# Minibinder mutations against a molybdenum cofactor sulfurase middle domain-containing protein

Target sequence: MNAGHFQPVAECGATTQAEAAGYHRQWLIANDSGQWLNRALCPRLAEVSVELRLGYLVLKAPGMLRMDIPLDVIEDDDSVRYSMKVGEQVVDVIDEGELAAAWISNFVQVPCRIMKVHPDTPVAAWPA

Starting binder sequence: SVSRERAEEIAREAKAAPSLDEMARVFDDAGRELLRKGVVTVADLAAAINAFNKLDFPSEEDLEKAQALFYEFIRDVIRRQ

Computed backbone of the complex, before any changes:
Amino acid sequence: MNAGHFQPVAECGATTQAEAAGYHRQWLIANDSGQWLNRALCPRLAEVSVELRLGYLVLKAPGMLRMDIPLDVIEDDDSVRYSMKVGEQVVDVIDEGELAAAWISNFVQVPCRIMKVHPDTPVAAWPA
Amino acid sequence: SVSRERAEEIAREAKAAPSLDEMARVFDDAGRELLRKGVVTVADLAAAINAFNKLDFPSEEDLEKAQALFYEFIRDVIRRQ
Repeated sequence: MNAGHFQPVAECGATTQAEAAGYHRQWLIANDSGQWLNRALCPRLAEVSVELRLGYLVLKAPGMLRMDIPLDVIEDDDSVRYSMKVGEQVVDVIDEGELAAAWISNFVQVPCRIMKVHPDTPVAAWPA
Repeated sequence: SVSRERAEEIAREAKAAPSLDEMARVFDDAGRELLRKGVVTVADLAAAINAFNKLDFPSEEDLEKAQALFYEFIRDVIRRQ
């Protein structure tokens, strides 16, 4: 883990907040085909800043209003739990909902959604 | 669904609002319009966000209050669907 640099949303901006260590790469962006979007596929992800504040994940990007996602919502609804691949690993993800999807799709200009990696299936190795 | 043109018109009305109370009324009216037209898609919400992102506010406090009103409106639309 990089010293003092955590990416709560994989491939988005890093934060130096110590409390973000527990949330490093806990979220990711997936397109409508279920593909994980990294900076090679979607360079604009690097422009999304992410920080923690008052129990929320706070996302900002150029030309966008701030968007907040609750940090520790437990979702046990199978209708929003999906399997997808990150590299060669299959992981389960939980959809963060329509507002977050609309926000990120608007910024990167492709249909995509914000997903939380299910704690039962942590990503062991993120592709470069 | 909401057209890009309609979303931009609503954003202009919200920008022209003389107070946060009037802005909330504009959003409330927009929400009722959206719910009457049926299914609201991710694309519709993205159009609304894009239109709102173009608004300017005289202070960060006013921006935060307007943003809170806007996201409350969006979440309410999603919840009722």

The structures and outcomes described here are computed predictions, and none has been verified by measurement.

## Candidate 1: Tyr71Arg

Carrying Tyr71Arg, the binder was predicted to bind more weakly than the starting design. On binder helix 4, Tyr71 had packed against target Arg66 and Leu99 and hydrogen-bonded to the Arg66 backbone. The variant could not be placed reliably, but arginine probably suited this spot poorly, removing a ring and bringing positive charge near a target arginine.

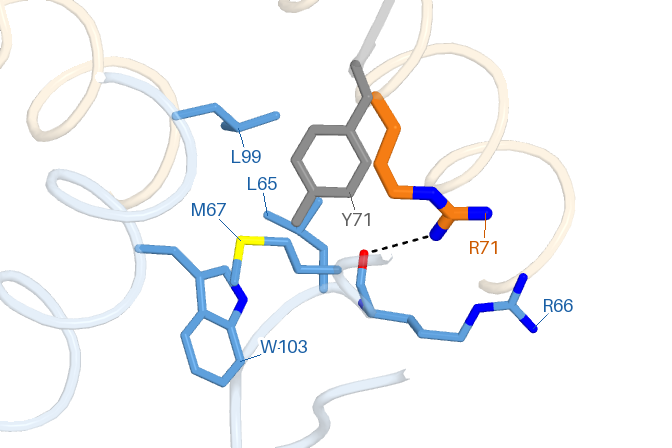
Tyr71Arg beside target Leu65, Arg66 and Leu99, with the old side chain gray, the new one orange and target residues blue. The close-ups each come from a single predicted structure, whose polar contacts are dashed; only those that persist from model to model count as bonds in the text.

## Candidate 2: Phe52Ile

The Phe52Ile variant's predicted binding fell short of the best design so far, still the starting one. Phe52, on binder helix 3, had rested against target Leu65, and the variant's position was uncertain. Isoleucine is also hydrophobic, but it is shorter and branches near the backbone, so it may have fitted less well.

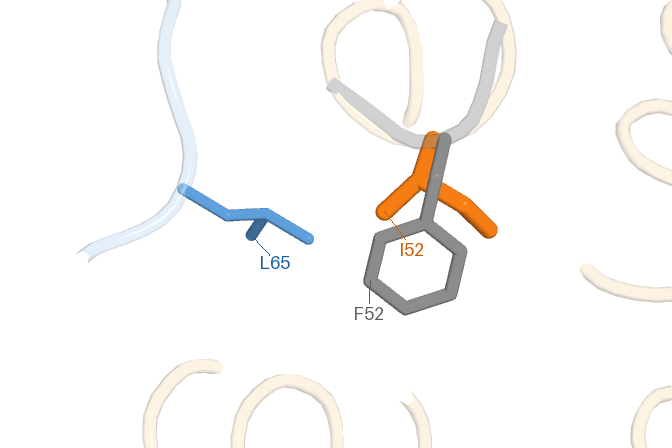
Phe52Ile beside target Leu65.

## Candidate 3: Asn53His and Leu63Phe

Following Asn53His and Leu63Phe, the modelled complex was less stable. Asn53, on binder helix 3, had hydrogen-bonded to the backbone of target Gly63 and Leu65 and packed on Met64 in the same loop. Leu63, on binder helix 4, had only grazed target Leu65. No dependable arrangement emerged, and either new ring could have crowded the loop.

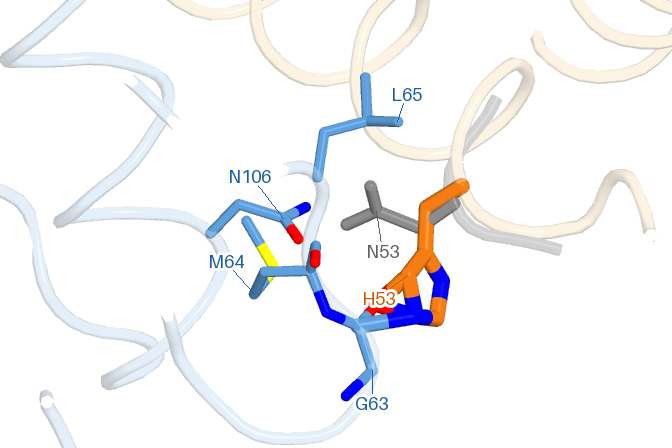
Asn53His beside target Gly63, Met64 and Leu65.

## Candidate 4: Leu45Thr, Phe52Tyr and Asn53His

Leu45Thr, Phe52Tyr and Asn53His together were flagged for a possible loss of predicted affinity. These helix 3 positions had contacted target Glu98, Leu65 and the Gly63 to Leu65 stretch, respectively. Threonine shortened one side chain, tyrosine added a hydroxyl beside a hydrophobic partner, and histidine again replaced the hydrogen-bonding amide. The new contacts were unresolved, and no one mutation could be blamed.

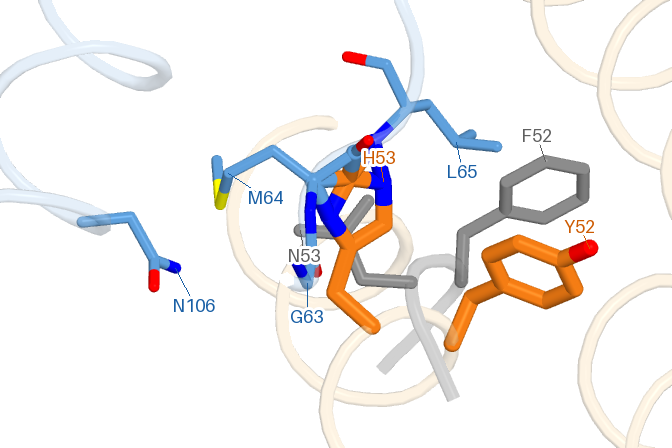
Asn53His and Phe52Tyr near target Gly63, Met64 and Leu65.

## Candidate 5: Arg12Glu and Phe52Met

With Arg12Glu and Phe52Met, the predicted interaction was reinforced, and this became the best design so far. Binder Met52 packed on target Leu65 as phenylalanine had, while position 12, on helix 1, had no lasting target contact in either form. Binder Ile78 lost its contact with target Glu98.

Flexible, unbranched methionine may have settled against the leucine more easily than isoleucine could. However, the contacts did not explain the gain, and the charge reversal at position 12 could have contributed.

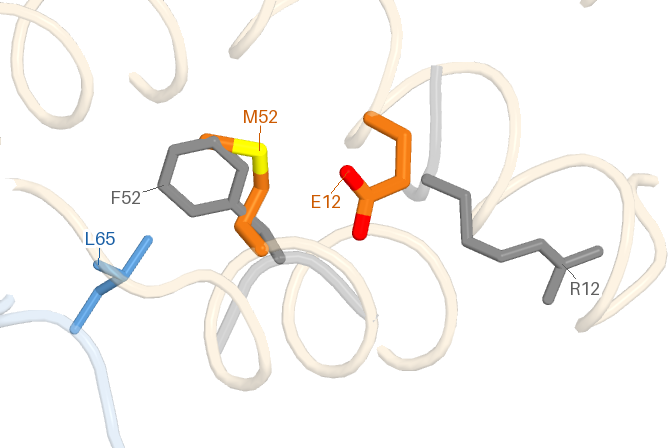
Phe52Met and Arg12Glu, with target Leu65 shown.

## Candidate 6: Val42Arg, Ile49Tyr and Asn53Tyr

The model indicated that Val42Arg, Ile49Tyr and Asn53Tyr greatly weakened the interface. Binder Val42 had packed on Glu98, Ala101 and Ala102 of a target helix, and binder Ile49 on Ala102 and Trp103. Binder Asn53 had held the target loop's backbone. Alanines let a partner helix approach closely, so three larger side chains plausibly lacked room, although no trustworthy structure showed this.

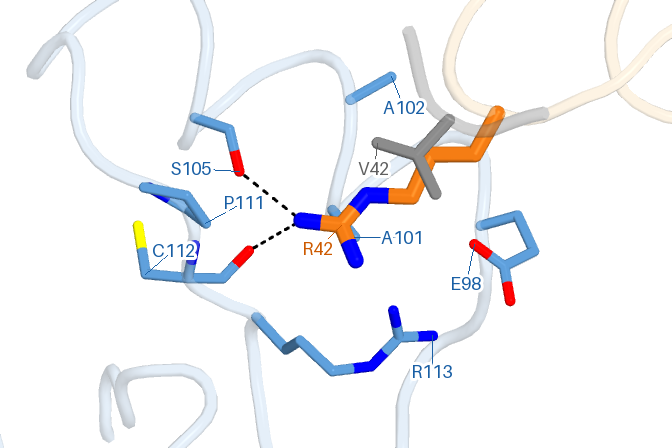
Val42Arg near target Glu98, Ala101, Ala102 and Arg113.

## Candidate 7: Glu64Gln, Phe70Leu and Tyr71Phe

Carrying Glu64Gln, Phe70Leu and Tyr71Phe, the binder was expected to bind far more weakly than the best design so far. On binder helix 4, Phe70 and Tyr71 had both packed on target Leu65, with Tyr71 also reaching Leu99. Binder Glu64 had no persistent contact. The variant lost a charge, a ring and a hydroxyl at once, and without a reliable placement their effects could not be separated.

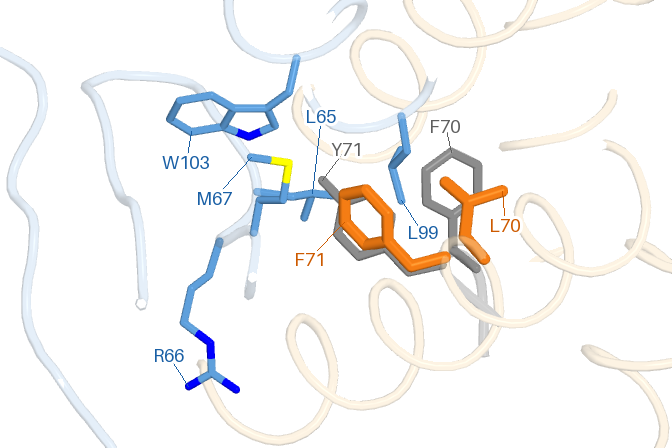
Tyr71Phe and Phe70Leu laid onto the earlier design's pose, near target Leu65, Arg66 and Leu99.

## Candidate 8: Asn53Ser

The Asn53Ser variant's predicted binding far outperformed the best design so far, which it replaced. Binder Ser53 kept the packing on target Met64 and the hydrogen bond to the Leu65 backbone, but gave up contact with Gly63. Elsewhere, binder Glu64 gained a salt bridge with target Arg66, binder Tyr71 regained its bond to that residue's backbone, and binder Asn50 packed on target Asn106. A hydrogen bond from the binder's Ala46 backbone to Asn106 was lost.

A smaller polar side chain probably let the binder seat better against the loop, which fitted the losses in candidates with histidine or tyrosine here.

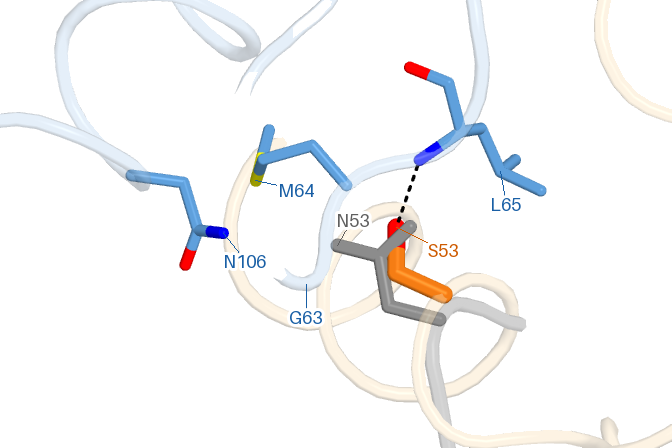
Asn53Ser beside target Gly63, Met64 and Leu65.

## Candidate 9: Asn50Thr

Following Asn50Thr, the modelled complex was much less stable. On binder helix 3, Thr50 hydrogen-bonded to target Asn106, where asparagine had packed. Meanwhile, binder Val42 lost contact with target Ala101, and binder Ala46 with target Ala102. The branched threonine may have shifted the helix, gaining a hydrogen bond at the cost of more valuable packing.

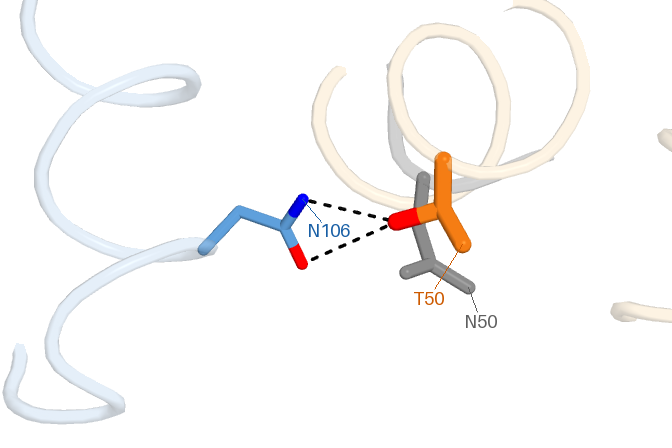
Asn50Thr beside target Asn106.

## Candidate 10: Ile49His, Met52Lys and Gln67Tyr

Ile49His, Met52Lys and Gln67Tyr were flagged for a large predicted affinity loss. Binder Ile49 had covered target Ala102 and Trp103, and binder Met52 had touched target Leu65. Gln67, on binder helix 4, had packed on target Arg66 and bonded to its backbone. The variant's placement was unclear, but polar or charged groups against hydrophobic surface, and a ring replacing the amide, were all plausible costs.

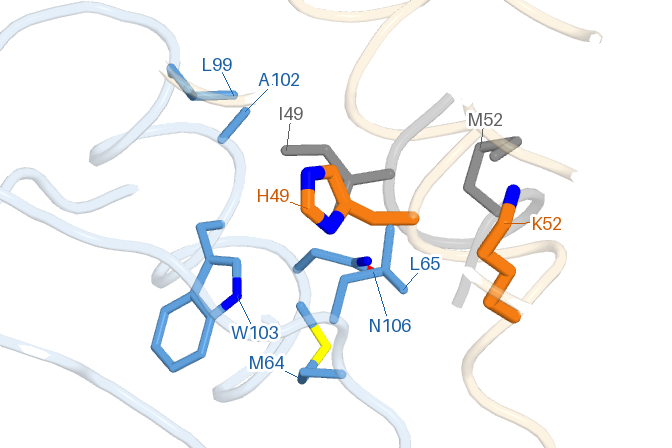
Ile49His and Met52Lys near target Leu65, Ala102 and Trp103.

## Candidate 11: Glu8Arg

With Glu8Arg, the predicted interaction was essentially undisturbed, and the mutation was not kept. Position 8, on binder helix 1, made no sustained target contact with either side chain, which probably explained why reversing its charge mattered so little.

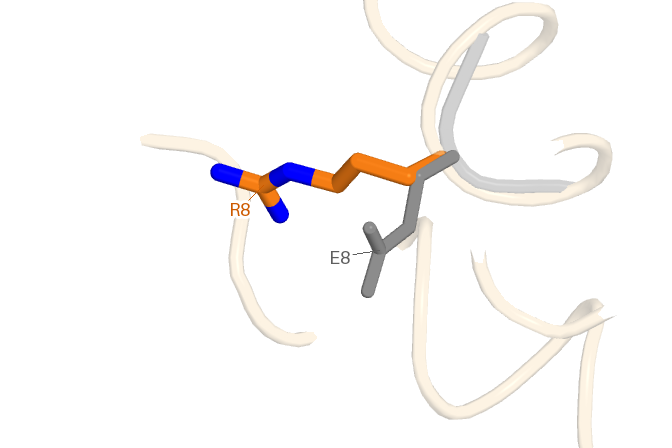
Glu8Arg, with no target residue close enough to be drawn.

## Candidate 12: Glu8Arg and Asp56Glu

The model indicated that Glu8Arg with Asp56Glu left the interface about as strong as before, and neither was retained. The second mutation lengthened an acidic side chain in a binder loop without changing its charge. Neither position engaged the target consistently, before or after.

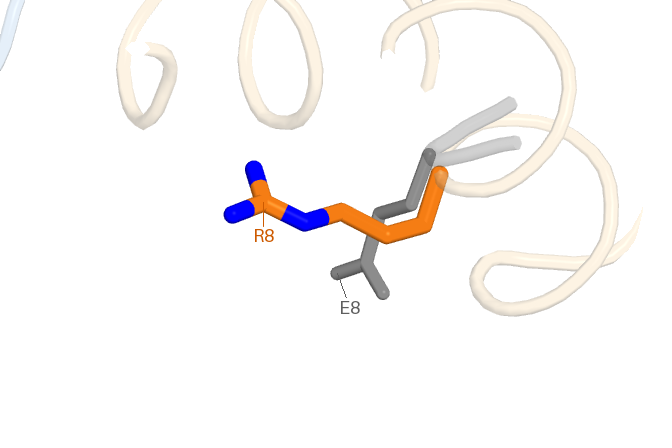
Glu8Arg from this pair, with no target residue near enough to show.

## Candidate 13: Val39Pro, Ala47Lys and Val77Ile

Carrying Val39Pro, Ala47Lys and Val77Ile, the binder was predicted to bind more strongly, and it became the best design so far. The positions lay in a binder loop, helix 3 and helix 4, respectively. None had a steady target contact before or after, so the contacts did not account for the gain. Proline can stiffen a loop and isoleucine can improve internal packing, but no variant isolated either effect.

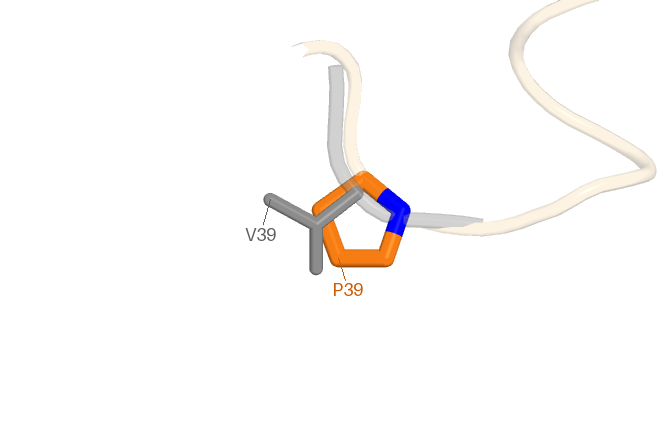
Val39Pro, with no target residue within drawing range.

## Candidate 14: Ala46Ser and Tyr71His

Predicted binding of the variant with Ala46Ser and Tyr71His fell far below the best design so far. Binder Ala46 had packed on target Ala102 and Asn106. Binder Tyr71 had spanned target Leu65 and Leu99 while bonding to the Arg66 backbone. No convincing complex was obtained. Serine added polarity to a close contact, and histidine probably lacked tyrosine's reach and hydrophobic surface.

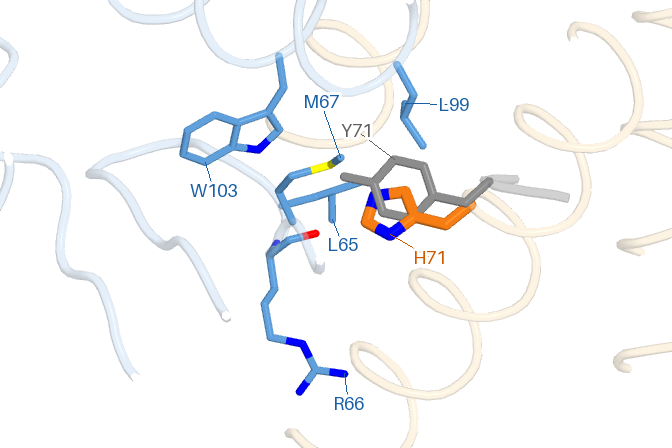
Tyr71His beside target Leu65, Arg66 and Leu99.

## Candidate 15: Ala46Thr, Glu64Met and Gln67Tyr

Following Ala46Thr, Glu64Met and Gln67Tyr, the computed complex was far less stable, with its geometry in doubt. Methionine could not replace binder Glu64's salt bridge to target Arg66. Tyrosine removed the binder Gln67 amide, which had bonded to that arginine's backbone, and threonine added bulk where alanine had met target Ala102 and Asn106. Any of these could have contributed.

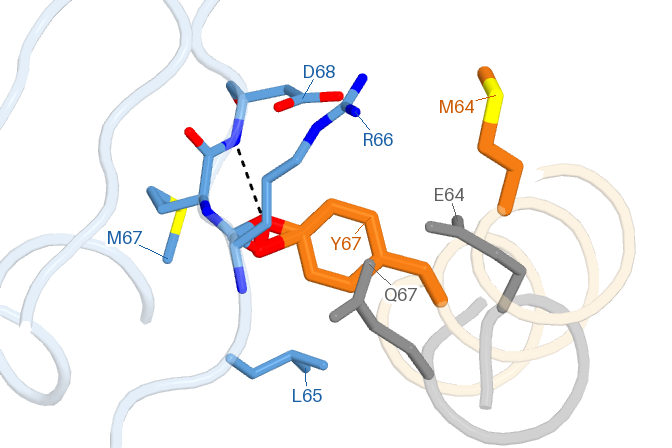
Gln67Tyr and Glu64Met near target Leu65 and Arg66.

## Candidate 16: Leu45His and Ser53Ile

Leu45His and Ser53Ile were flagged for a steep drop in predicted affinity. Binder Leu45 had packed on target Glu98, while binder Ser53 had touched target Met64 and bonded to the Leu65 backbone. The new contacts could not be established. Isoleucine is bulkier than serine and has no side-chain hydrogen-bonding group, making it a plausible cause, though histidine may have shared the blame.

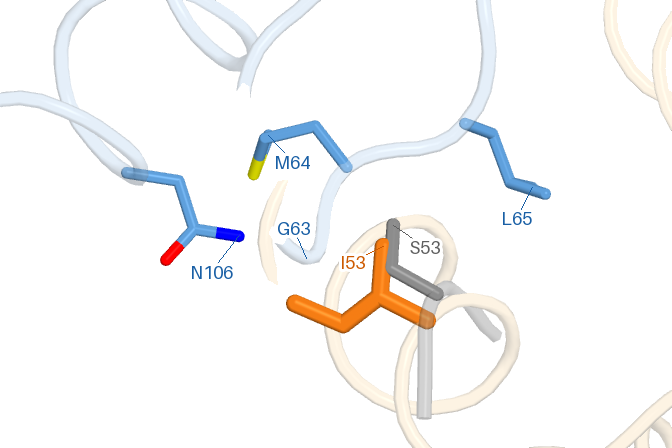
Ser53Ile beside target Gly63, Met64 and Leu65.

## Candidate 17: Ile49Thr and Asn50Gln

With Ile49Thr and Asn50Gln, the predicted interaction was severely undermined, and the binder had no well-defined position. Threonine offered less hydrophobic surface than isoleucine to target Ala102 and Trp103, while glutamine lengthened the side chain that had packed on target Asn106. Either could have spoiled the fit between the helices.

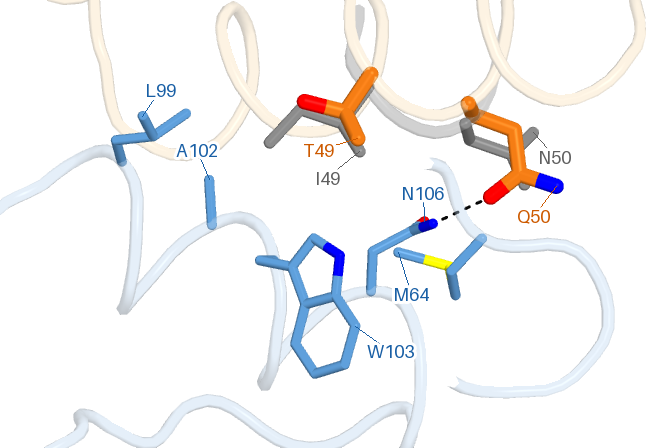
Ile49Thr and Asn50Gln near target Ala102, Trp103 and Asn106.

## Candidate 18: Leu45Lys, Ala46Gly and Gln67Asn

The model indicated that Leu45Lys, Ala46Gly and Gln67Asn sharply weakened the interface. Binder Lys45 formed a salt bridge with target Glu98 in place of leucine's packing. Binder Gly46 bonded through its backbone to target Asn106, but alanine's packing on Ala102 and Asn106 was gone. Binder Asn67 kept the target Leu65 contact and Arg66 backbone bond, yet no longer packed on Arg66.

Elsewhere, binder Met52 regained contact with target Leu65, while binder Asn50 lost its packing on Asn106 and binder Glu64 lost its salt bridge. The new polar contacts apparently could not make up for these losses, and glycine may also have loosened helix 3.

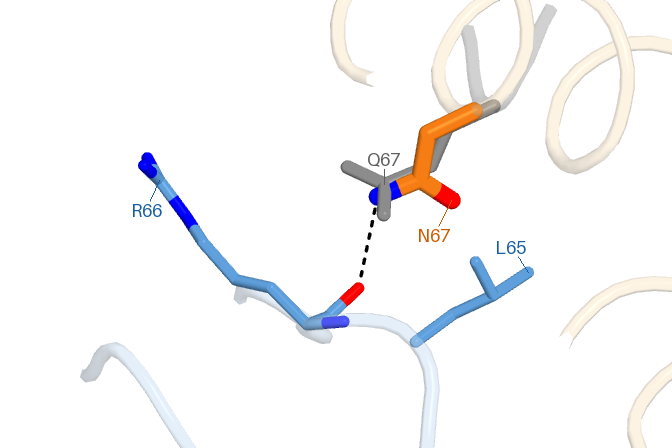
Gln67Asn beside target Leu65 and Arg66.

## The best design and what the target wants

Candidate 13 was best overall, with predicted binding far stronger than the starting design's and a confidently modelled interface. It carried Arg12Glu, Val39Pro, Ala47Lys, Phe52Met, Asn53Ser and Val77Ile.

Final binder sequence: SVSRERAEEIAEEAKAAPSLDEMARVFDDAGRELLRKGPVTVADLAKAINAMSKLDFPSEEDLEKAQALFYEFIRDIIRRQ

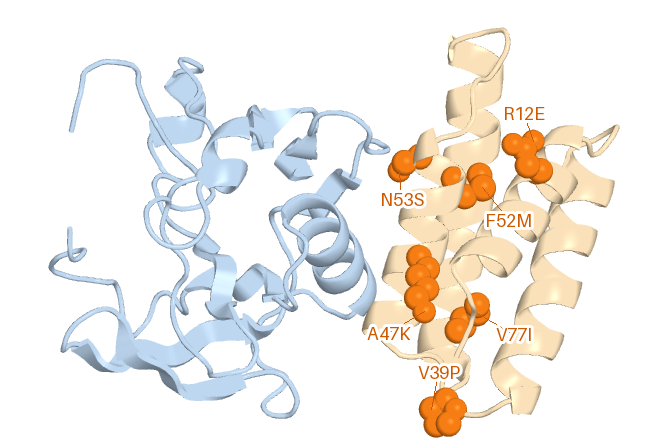
The final complex, with the target pale blue, the binder pale orange and side chains that differ from the start as orange spheres.

Against the target's helical surface, the predictions favored close hydrophobic packing from binder helix 3: Val42 and Ala46 on Ala102, Leu45 on Glu98, and Ile49 on Ala102 and Trp103. Binder Asn50 suited target Asn106. From binder helix 4, Ile74, Arg75 and Ile78 covered target Leu99, although these three were never varied.

At the target loop, the predictions favored a small polar residue at binder position 53, with serine giving the clearest single gain. Target Leu65 was best served by hydrophobic partners, with Phe70 and Tyr71 on it and Met52 nearby. Target Arg66 paired with binder Glu64 and offered its backbone to binder Gln67 and Tyr71.

The predictions disfavored bulk at binder position 53, replacement of Tyr71, polar groups on the hydrophobic contacts, and trading packing for a new hydrogen bond or salt bridge. Many of those changes were tried only in combination, so their individual costs remained uncertain.